Student: The target is an ABM domain-containing protein from the Terrabacteria group: MPQEKMPQVSDKELMMSNTLMIQPKYREEFLMELREILPQARRLEACISLEVGEVADQPGMFVLSERWRNGNEYLNEILQLPFYQRYLERSKPFYAVPRAVLVLTSI

The starting nanobody is: QWQLVESGGGLVQAGGSLRLSCTASGFTVSRVRMGWYRQTAGNEREWVAFISTEGSRYYADSVKGRFTISRDNAKNTVYLQMNSLKPEDTAVYYCAALDLWTYELSWGQGTPVTVSS

The predicted pose of the binder on its target:
């Protein structure tokens, strides 16, 4: 719901899951963008881990498991890096629906 | 649809102050991560300050101690109080709202700030 309060993100570690629903006709274009951004993001000191998979037998459905050392750093600085912004801009037309984001608490 | 309108920019001498305003429509500012970016010619936009939904305030190192972000929920408005301005603060300032559900930043047209020596 657009009016609901967004999840809290702090200076602590950010653990989140992203489910991406890509229109099937753009799957290959999206994979090109995804493969370009992943090594750049993974080598950042801020990135603890970043793994992605495509759901078996559901082409175009991807799940990312992400851990970032500082949630505010991620939103304020990492997300705003030129290569990340380029990925977001170029990939936006490929989505069938908005991504599903879950901010997780580590057990 | 989310809309953001910045105001308060202008020409000011070094050492002076300005207060920027950002009025939002289509959403409630207290429920969204709100902030300010700035951009100089030929450079990427850089973040300046953010206020979280619970009211925590964050600043870029270059502006800490000089700039203050605040929120007025009754007016659905976010402010940037800029004190002790320097020529390097010259930029177009953009109010930003981050939609964590889509990772989209919404921002307005920007408000120019020029700090003369």
């Amino acid at each position: 719901m657009p009016q609901e309060k967004m999840p809290q993100v702090s200076d602590k570690e950010l653990m989140m899951s992203n489910t991406l629903m890509i229109q099937p006709k753009y799957r290959e274009e999206f994979l090109m963008e995804l493969r370009e951004i992943l090594p750049q993001a993974r080598r950042l000191e801020a990135c603890i881990s970043l793994e992605v998979g495509e759901v078996a037998d559901q082409p175009g459905m991807f799940v990312l498991s992400e851990r970032w050392r500082n949630g505010n750093e991620y939103l304020n600085e990492i997300l705003q890096l030129p290569f990340y912004q380029r990925y977001l801009e170029r990939s936006k037309p490929f989505y069938a629906v908005p991504r599903a984001v879950l901010v997780l608490t580590s057990i | 649809q989310w809309q953001l309108v910045e105001s308060g920019g202008g020409l000011v001498q070094a050492g002076g102050s300005l207060r920027l305003s950002c009025t939002a429509s289509g959403f409630t500012v207290s429920r969204v991560r709100m902030g300010w970016y700035r951009q100089t010619a030929g450079n990427e936009r850089e973040w300046v300050a953010f206020i979280s939904t619970e009211g925590s305030r964050y600043y870029a190192d270059s502006v800490k101690g000089r700039f203050t972000i605040s929120r007025d929920n009754a007016k659905n408005t976010v402010y940037l109080q800029m004190n002790s301005l320097k020529p390097e603060d010259t930029a177009v300032y953009y109010c930003a709202a981050l939609d964590l559900w889509t990772y989209e930043l919404s921002w307005g047209q920007g408000t120019p700030v020029t700090v003369s020596s």

What is the site like?

Tutor: It includes the target's loop from Pro2 to Asp11, a helical surface bearing Asn72, Leu75, Asn76, Leu79 and Gln80, and strand residues such as Val101. Numbering is sequential along each chain, with no antibody scheme. All structures and binding effects here are computed estimates, untested by experiment.

Student: What happens when the binder's phenylalanine 50 changes to valine, in CDR2?

Tutor: Predicted binding is improved, and this variant becomes the incumbent. The starting design has no reliable placement on the target, whereas this one settles with Val50 just grazing target Asn76. So light a contact suggests that the benefit comes from removing an obstructive ring.

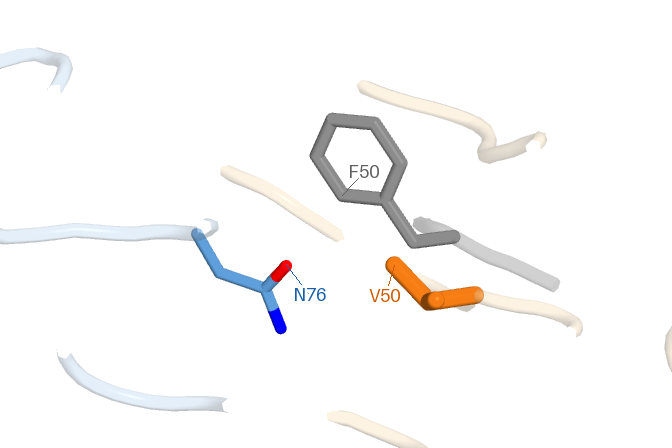
Phenylalanine 50 to valine near target Asn76, with the old side chain gray, the new one orange and the target's residues blue. In every panel, a dashed line is a polar contact in that particular model; a bond that most other predictions lack is treated as absent in the text.

Student: And glutamate 54 to histidine, also in CDR2?

Tutor: Predicted binding is essentially unchanged, so the incumbent stays. Either side chain rests against target Gln8, suggesting that this contact needs no negative charge. Binder Arg31 picks up a contact with target Lys5, without evident benefit.

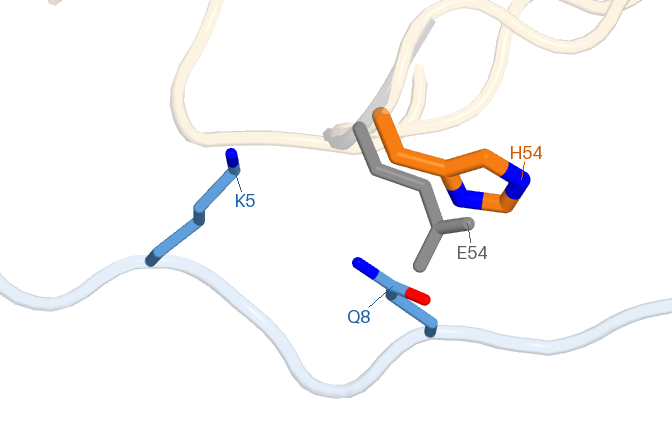
Glutamate 54 to histidine, with target Lys5 and Gln8.

Student: The next trial pairs glycine 26 to glutamine in CDR1 with threonine 53 to histidine in CDR2. How does it fare?

Tutor: The pair is predicted to be harmless but no help, and is not kept. Position 26 makes no lasting target contact either way. His53 trades threonine's contact with target Lys5 for Met6 and Gln8, and hydrogen-bonds to the Met6 backbone. Other contacts form too, but binder Arg31 loses its hydrogen bond to the target's Gln3 backbone, so gains and losses may cancel.

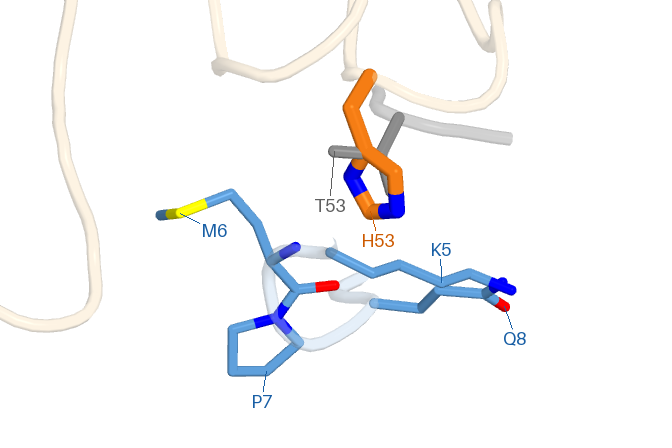
Threonine 53 to histidine, with target Lys5 through Gln8.

Student: What about arginine 31 to lysine in CDR1, together with tyrosine 58 to lysine in CDR2?

Tutor: This variant is expected to be a weaker binder. In the incumbent, Arg31 hydrogen-bonds to the target backbone at Gln3 and Met6, while Tyr58 lies against target Asp11 and Asn72. With both lysines, the model finds no dependable arrangement. Lysine may be a poor replacement for tyrosine's flat ring, but either substitution could be responsible.

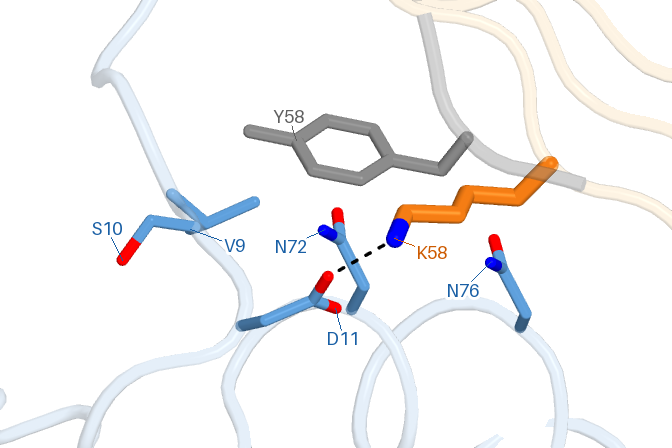
Tyrosine 58 to lysine, with target residues including Asp11 and Asn72.

Student: How does arginine 33 to histidine do, in CDR1?

Tutor: It is predicted to be very harmful. Arg33 hydrogen-bonds to target Asn72 and Asn76 and leans on Leu75, while the variant cannot be placed reliably. Histidine probably lacks the reach and the multiple hydrogen-bond donors to bridge both asparagines.

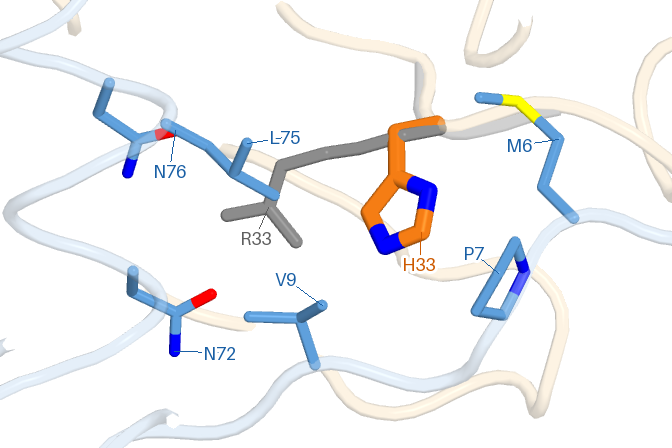
Arginine 33 to histidine, laid onto the incumbent's pose, near target Asn72, Leu75 and Asn76.

Student: Back in CDR2, what about valine 50 to proline?

Tutor: The nanobody is far less likely to bind, by the model. Valine only brushes target Asn76, so that contact hardly explains why the whole placement becomes uncertain. Proline lacks a backbone amide hydrogen and may distort the binder's strand. Valine plausibly avoids both that problem and phenylalanine's bulk.

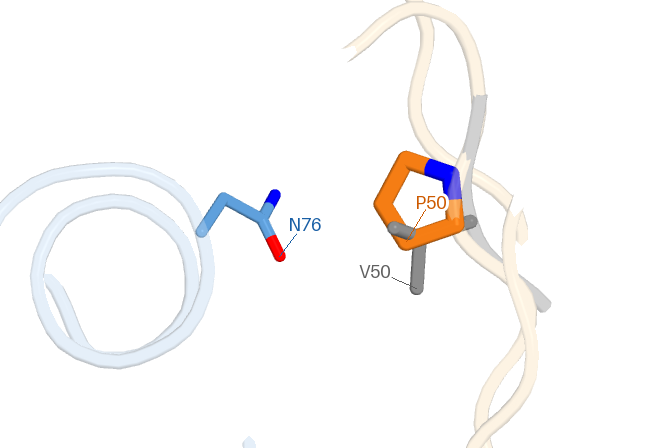
Valine 50 to proline, laid onto the incumbent's pose, beside target Asn76.

Student: What does leucine 105 to phenylalanine do, in CDR3?

Tutor: It is expected to enhance affinity, and joins Val50 in the incumbent. Leucine scarcely reaches target Gln80, whereas phenylalanine sits against both Leu79 and Gln80. The larger ring probably covers nonpolar helical surface that leucine leaves exposed.

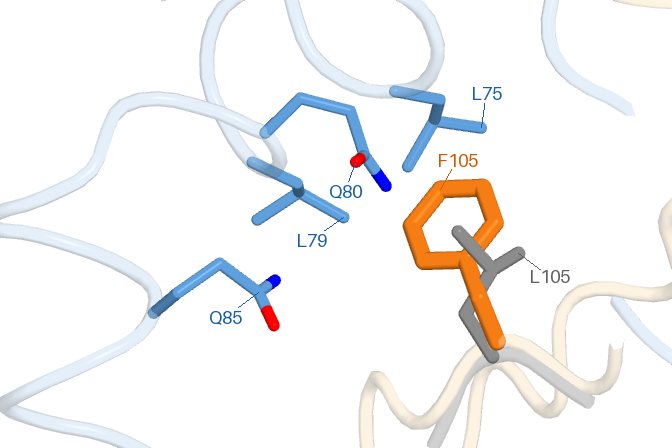
Leucine 105 to phenylalanine, with target Leu75, Leu79, Gln80 and Gln85.

Student: And arginine 31 to aspartate, in CDR1?

Tutor: Predicted binding is about the same, and Arg31 stays. Its hydrogen bonds to target Gln3 and Met6 give way to glancing contacts with Glu4, Lys5 and Met6. Tolerance of a charge reversal suggests that arginine is dispensable here, and hints that losing Tyr58 matters more in the double-lysine trial.

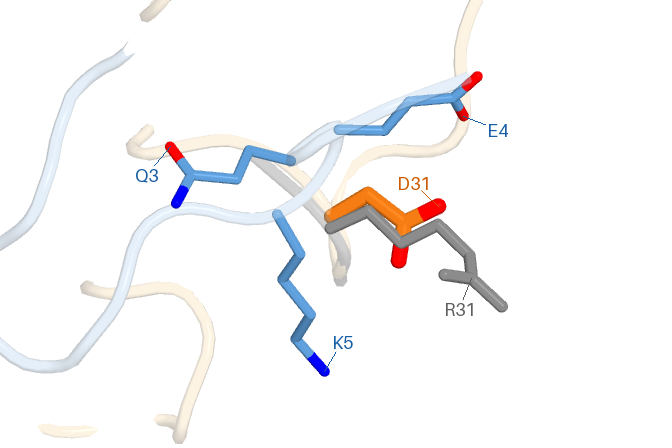
Arginine 31 to aspartate, with target Gln3, Glu4 and Lys5.

Student: What about arginine 33 to asparagine?

Tutor: Predicted binding is greatly reduced. No convincing complex forms to replace the one in which arginine engages target Asn72, Leu75 and Asn76. Asparagine can hydrogen-bond but is much shorter, so polarity alone seems insufficient.

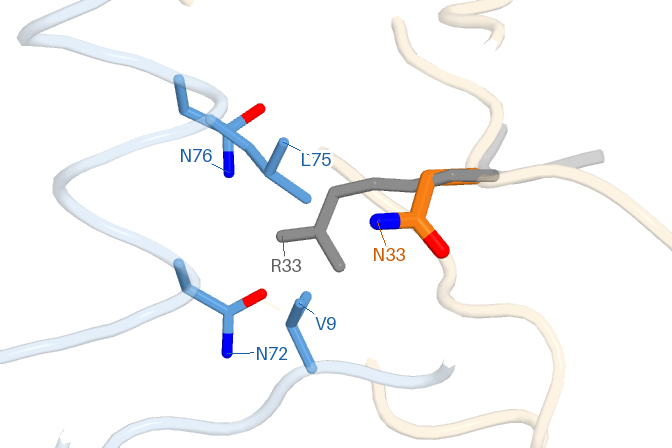
Arginine 33 to asparagine, with target Val9, Asn72, Leu75 and Asn76.

Student: How does leucine 98 to threonine fare, in CDR3?

Tutor: That substitution is predicted to be harmful. Leu98 makes a hydrophobic contact with target Leu75, and with threonine the binder's position is uncertain. A shorter, more polar side chain probably covers that leucine poorly.

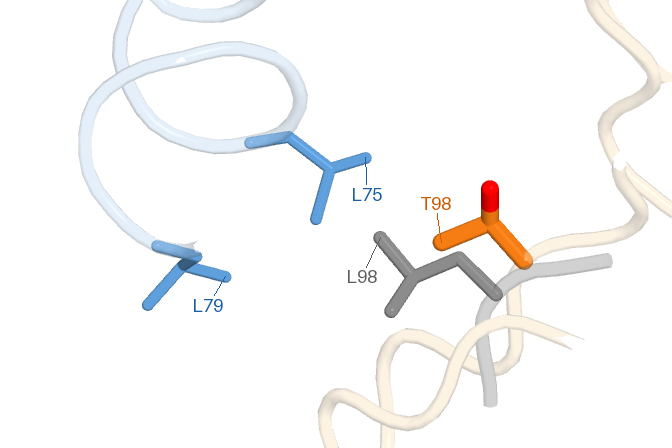
Leucine 98 to threonine, with target Leu75 and Leu79.

Student: What happens with serine 56 to asparagine in CDR2, plus tyrosine 103 to leucine in CDR3?

Tutor: This variant is expected to be a much stronger binder, and both substitutions enter the incumbent. Position 56 keeps its hydrogen bond to target Gln8. Tyr103 hydrogen-bonds to target Tyr74 and contacts Leu79, Leu88 and Arg99, whereas Leu103 rests on target Val101 instead.

Elsewhere, binder Trp101 exchanges its packing against target Val101 for a hydrogen bond between their backbones. Binder Arg33 gains a bond to the backbone of target Val9, a residue that binder Leu100 now touches too. The smaller leucine may let CDR3 settle more snugly, but neither substitution is tested alone, so the credit belongs to the pair.

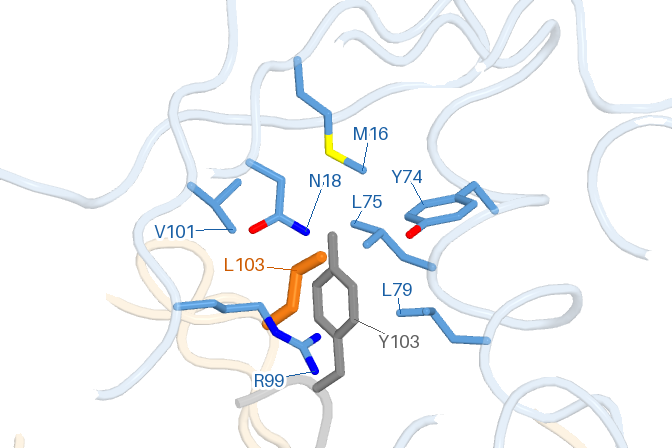
Tyrosine 103 to leucine, with target residues including Tyr74, Leu79, Arg99 and Val101.

Student: And phenylalanine 105 to serine?

Tutor: It is expected to reduce affinity. The ring's contact with target Leu79 disappears, and serine merely skims Gln80. As with leucine at this position, failing to reach Leu79 is the likely cost.

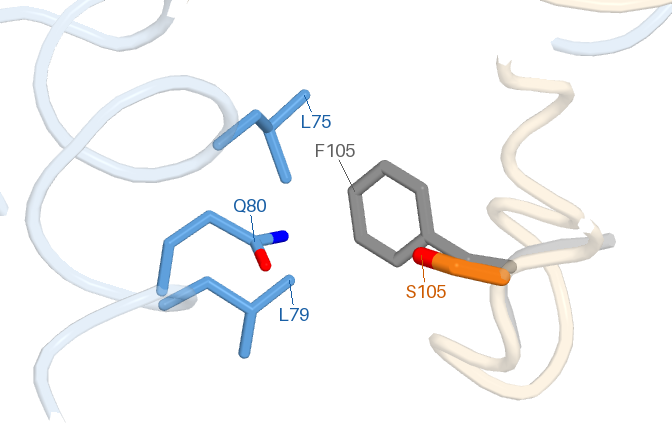
Phenylalanine 105 to serine, with target Leu75, Leu79 and Gln80.

Student: What does tryptophan 101 to alanine do, in CDR3?

Tutor: Predicted binding is reduced. Alanine keeps the backbone hydrogen bond with target Val101 but loses the ring's contacts with Met6 and Pro7. Binder Asp99 also parts from target Met6. The broad indole apparently supplies packing that the backbone bond cannot replace.

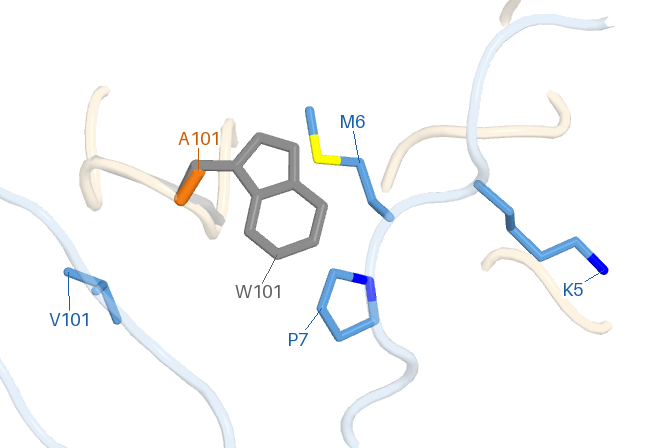
Tryptophan 101 to alanine, with target Lys5, Met6, Pro7 and Val101.

Student: How about arginine 33 to tyrosine?

Tutor: By the model, this variant is much less likely to bind. Tyrosine still touches target Leu75, but the hydrogen bonds to Val9, Asn72 and Asn76 are gone. Binder Thr53 also loses its bond to the target's Met6 backbone, and new packing elsewhere does not compensate. Taken with histidine and asparagine, this suggests that the site needs arginine's combination of length and hydrogen-bond donors.

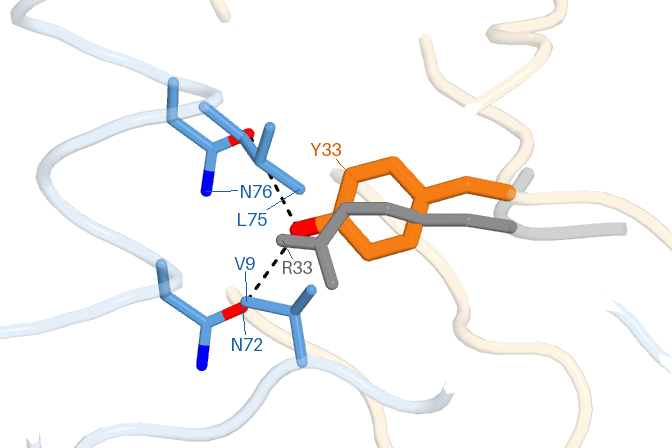
Arginine 33 to tyrosine, with target Val9, Asn72, Leu75 and Asn76.

Student: What comes of arginine 31 to asparagine in CDR1, with leucine 100 to glutamine in CDR3?

Tutor: Together they are predicted to be very harmful. Asn31 preserves the hydrogen bonds to target Gln3 and Met6. Gln100 still touches target Met6 and bonds to the Pro7 backbone, but gives up leucine's contacts with Val9 and Leu75. Since position 31 tolerates aspartate in an earlier incumbent, a polar amide in this hydrophobic cluster is the likelier cause, though the trial does not isolate it.

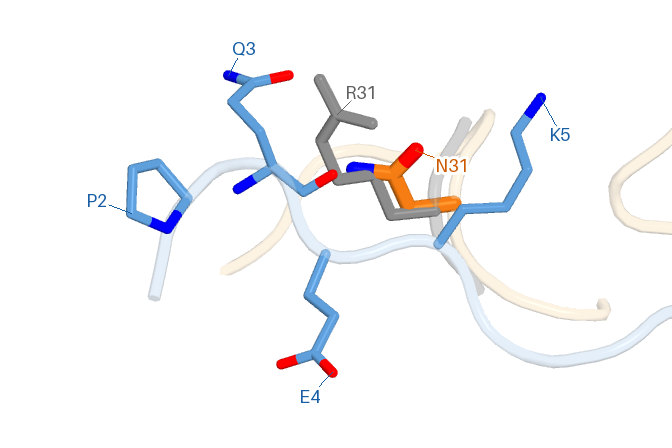
Arginine 31 to asparagine, with target Pro2 through Lys5.

Student: And leucine 100 to phenylalanine?

Tutor: The result is expected to be a weaker binder. The ring keeps target Met6, Pro7 and Leu75 and reaches Val101 and Val103, but loses Val9. Despite further new contacts elsewhere, target Val101 loses both its backbone bond with binder Trp101 and its packing with binder Leu103. The extra bulk may push CDR3 out of position.

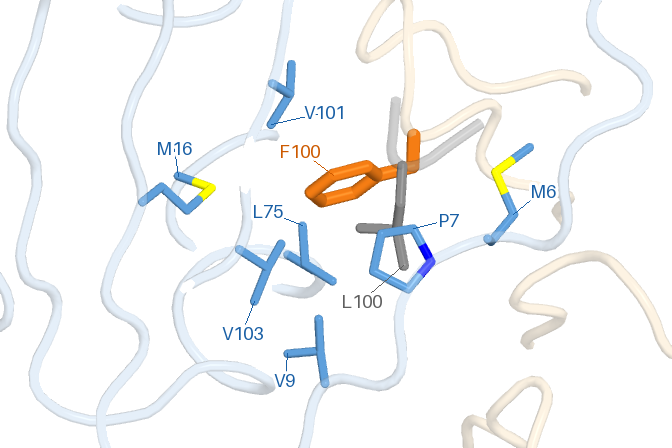
Leucine 100 to phenylalanine, with target residues including Met6, Val9, Leu75 and Val101.

Student: Which design ranks best overall?

Tutor: The incumbent carrying Val50, Asn56, Leu103 and Phe105 is predicted to bind far better than the start, with moderate confidence in its modeled interface. Its sequence is: QWQLVESGGGLVQAGGSLRLSCTASGFTVSRVRMGWYRQTAGNEREWVAVISTEGNRYYADSVKGRFTISRDNAKNTVYLQMNSLKPEDTAVYYCAALDLWTLEFSWGQGTPVTVSS

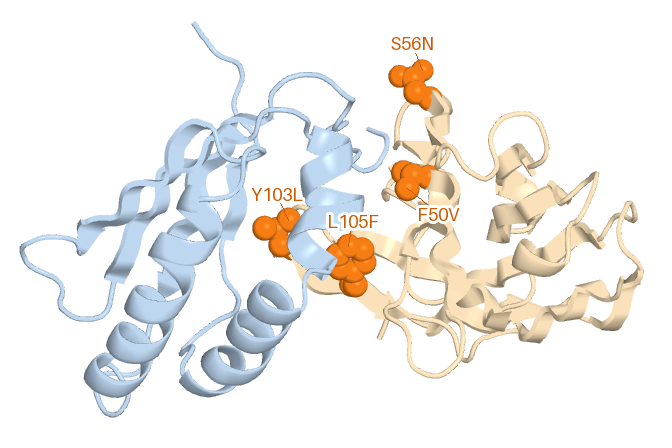
The whole final complex, with the target pale blue, the binder pale orange and side chains that differ from the start as orange spheres.

Student: So what does this target want from a binder?

Tutor: The predictions favor arginine at binder position 33, linking the target's Val9 backbone to Asn72 and Asn76. They also favor fitted hydrophobic side chains in CDR3: Leu98 on target Leu75, Leu100 between the target's loop and helix, Trp101 over target Met6 and Pro7, and Phe105 on target Leu79. Compact valine suits position 50, Asn56 and Leu103 are favored as a pair, and Tyr58 may be worth keeping. Positions 26, 31, 53 and 54 appear more forgiving.

They disfavor replacing Arg33, putting phenylalanine or proline at 50, shrinking 98, 101 or 105, and making 100 bulkier or, probably, polar. Extra contacts alone do not ensure better predicted binding, particularly when they come at the cost of CDR3's backbone bond with target Val101.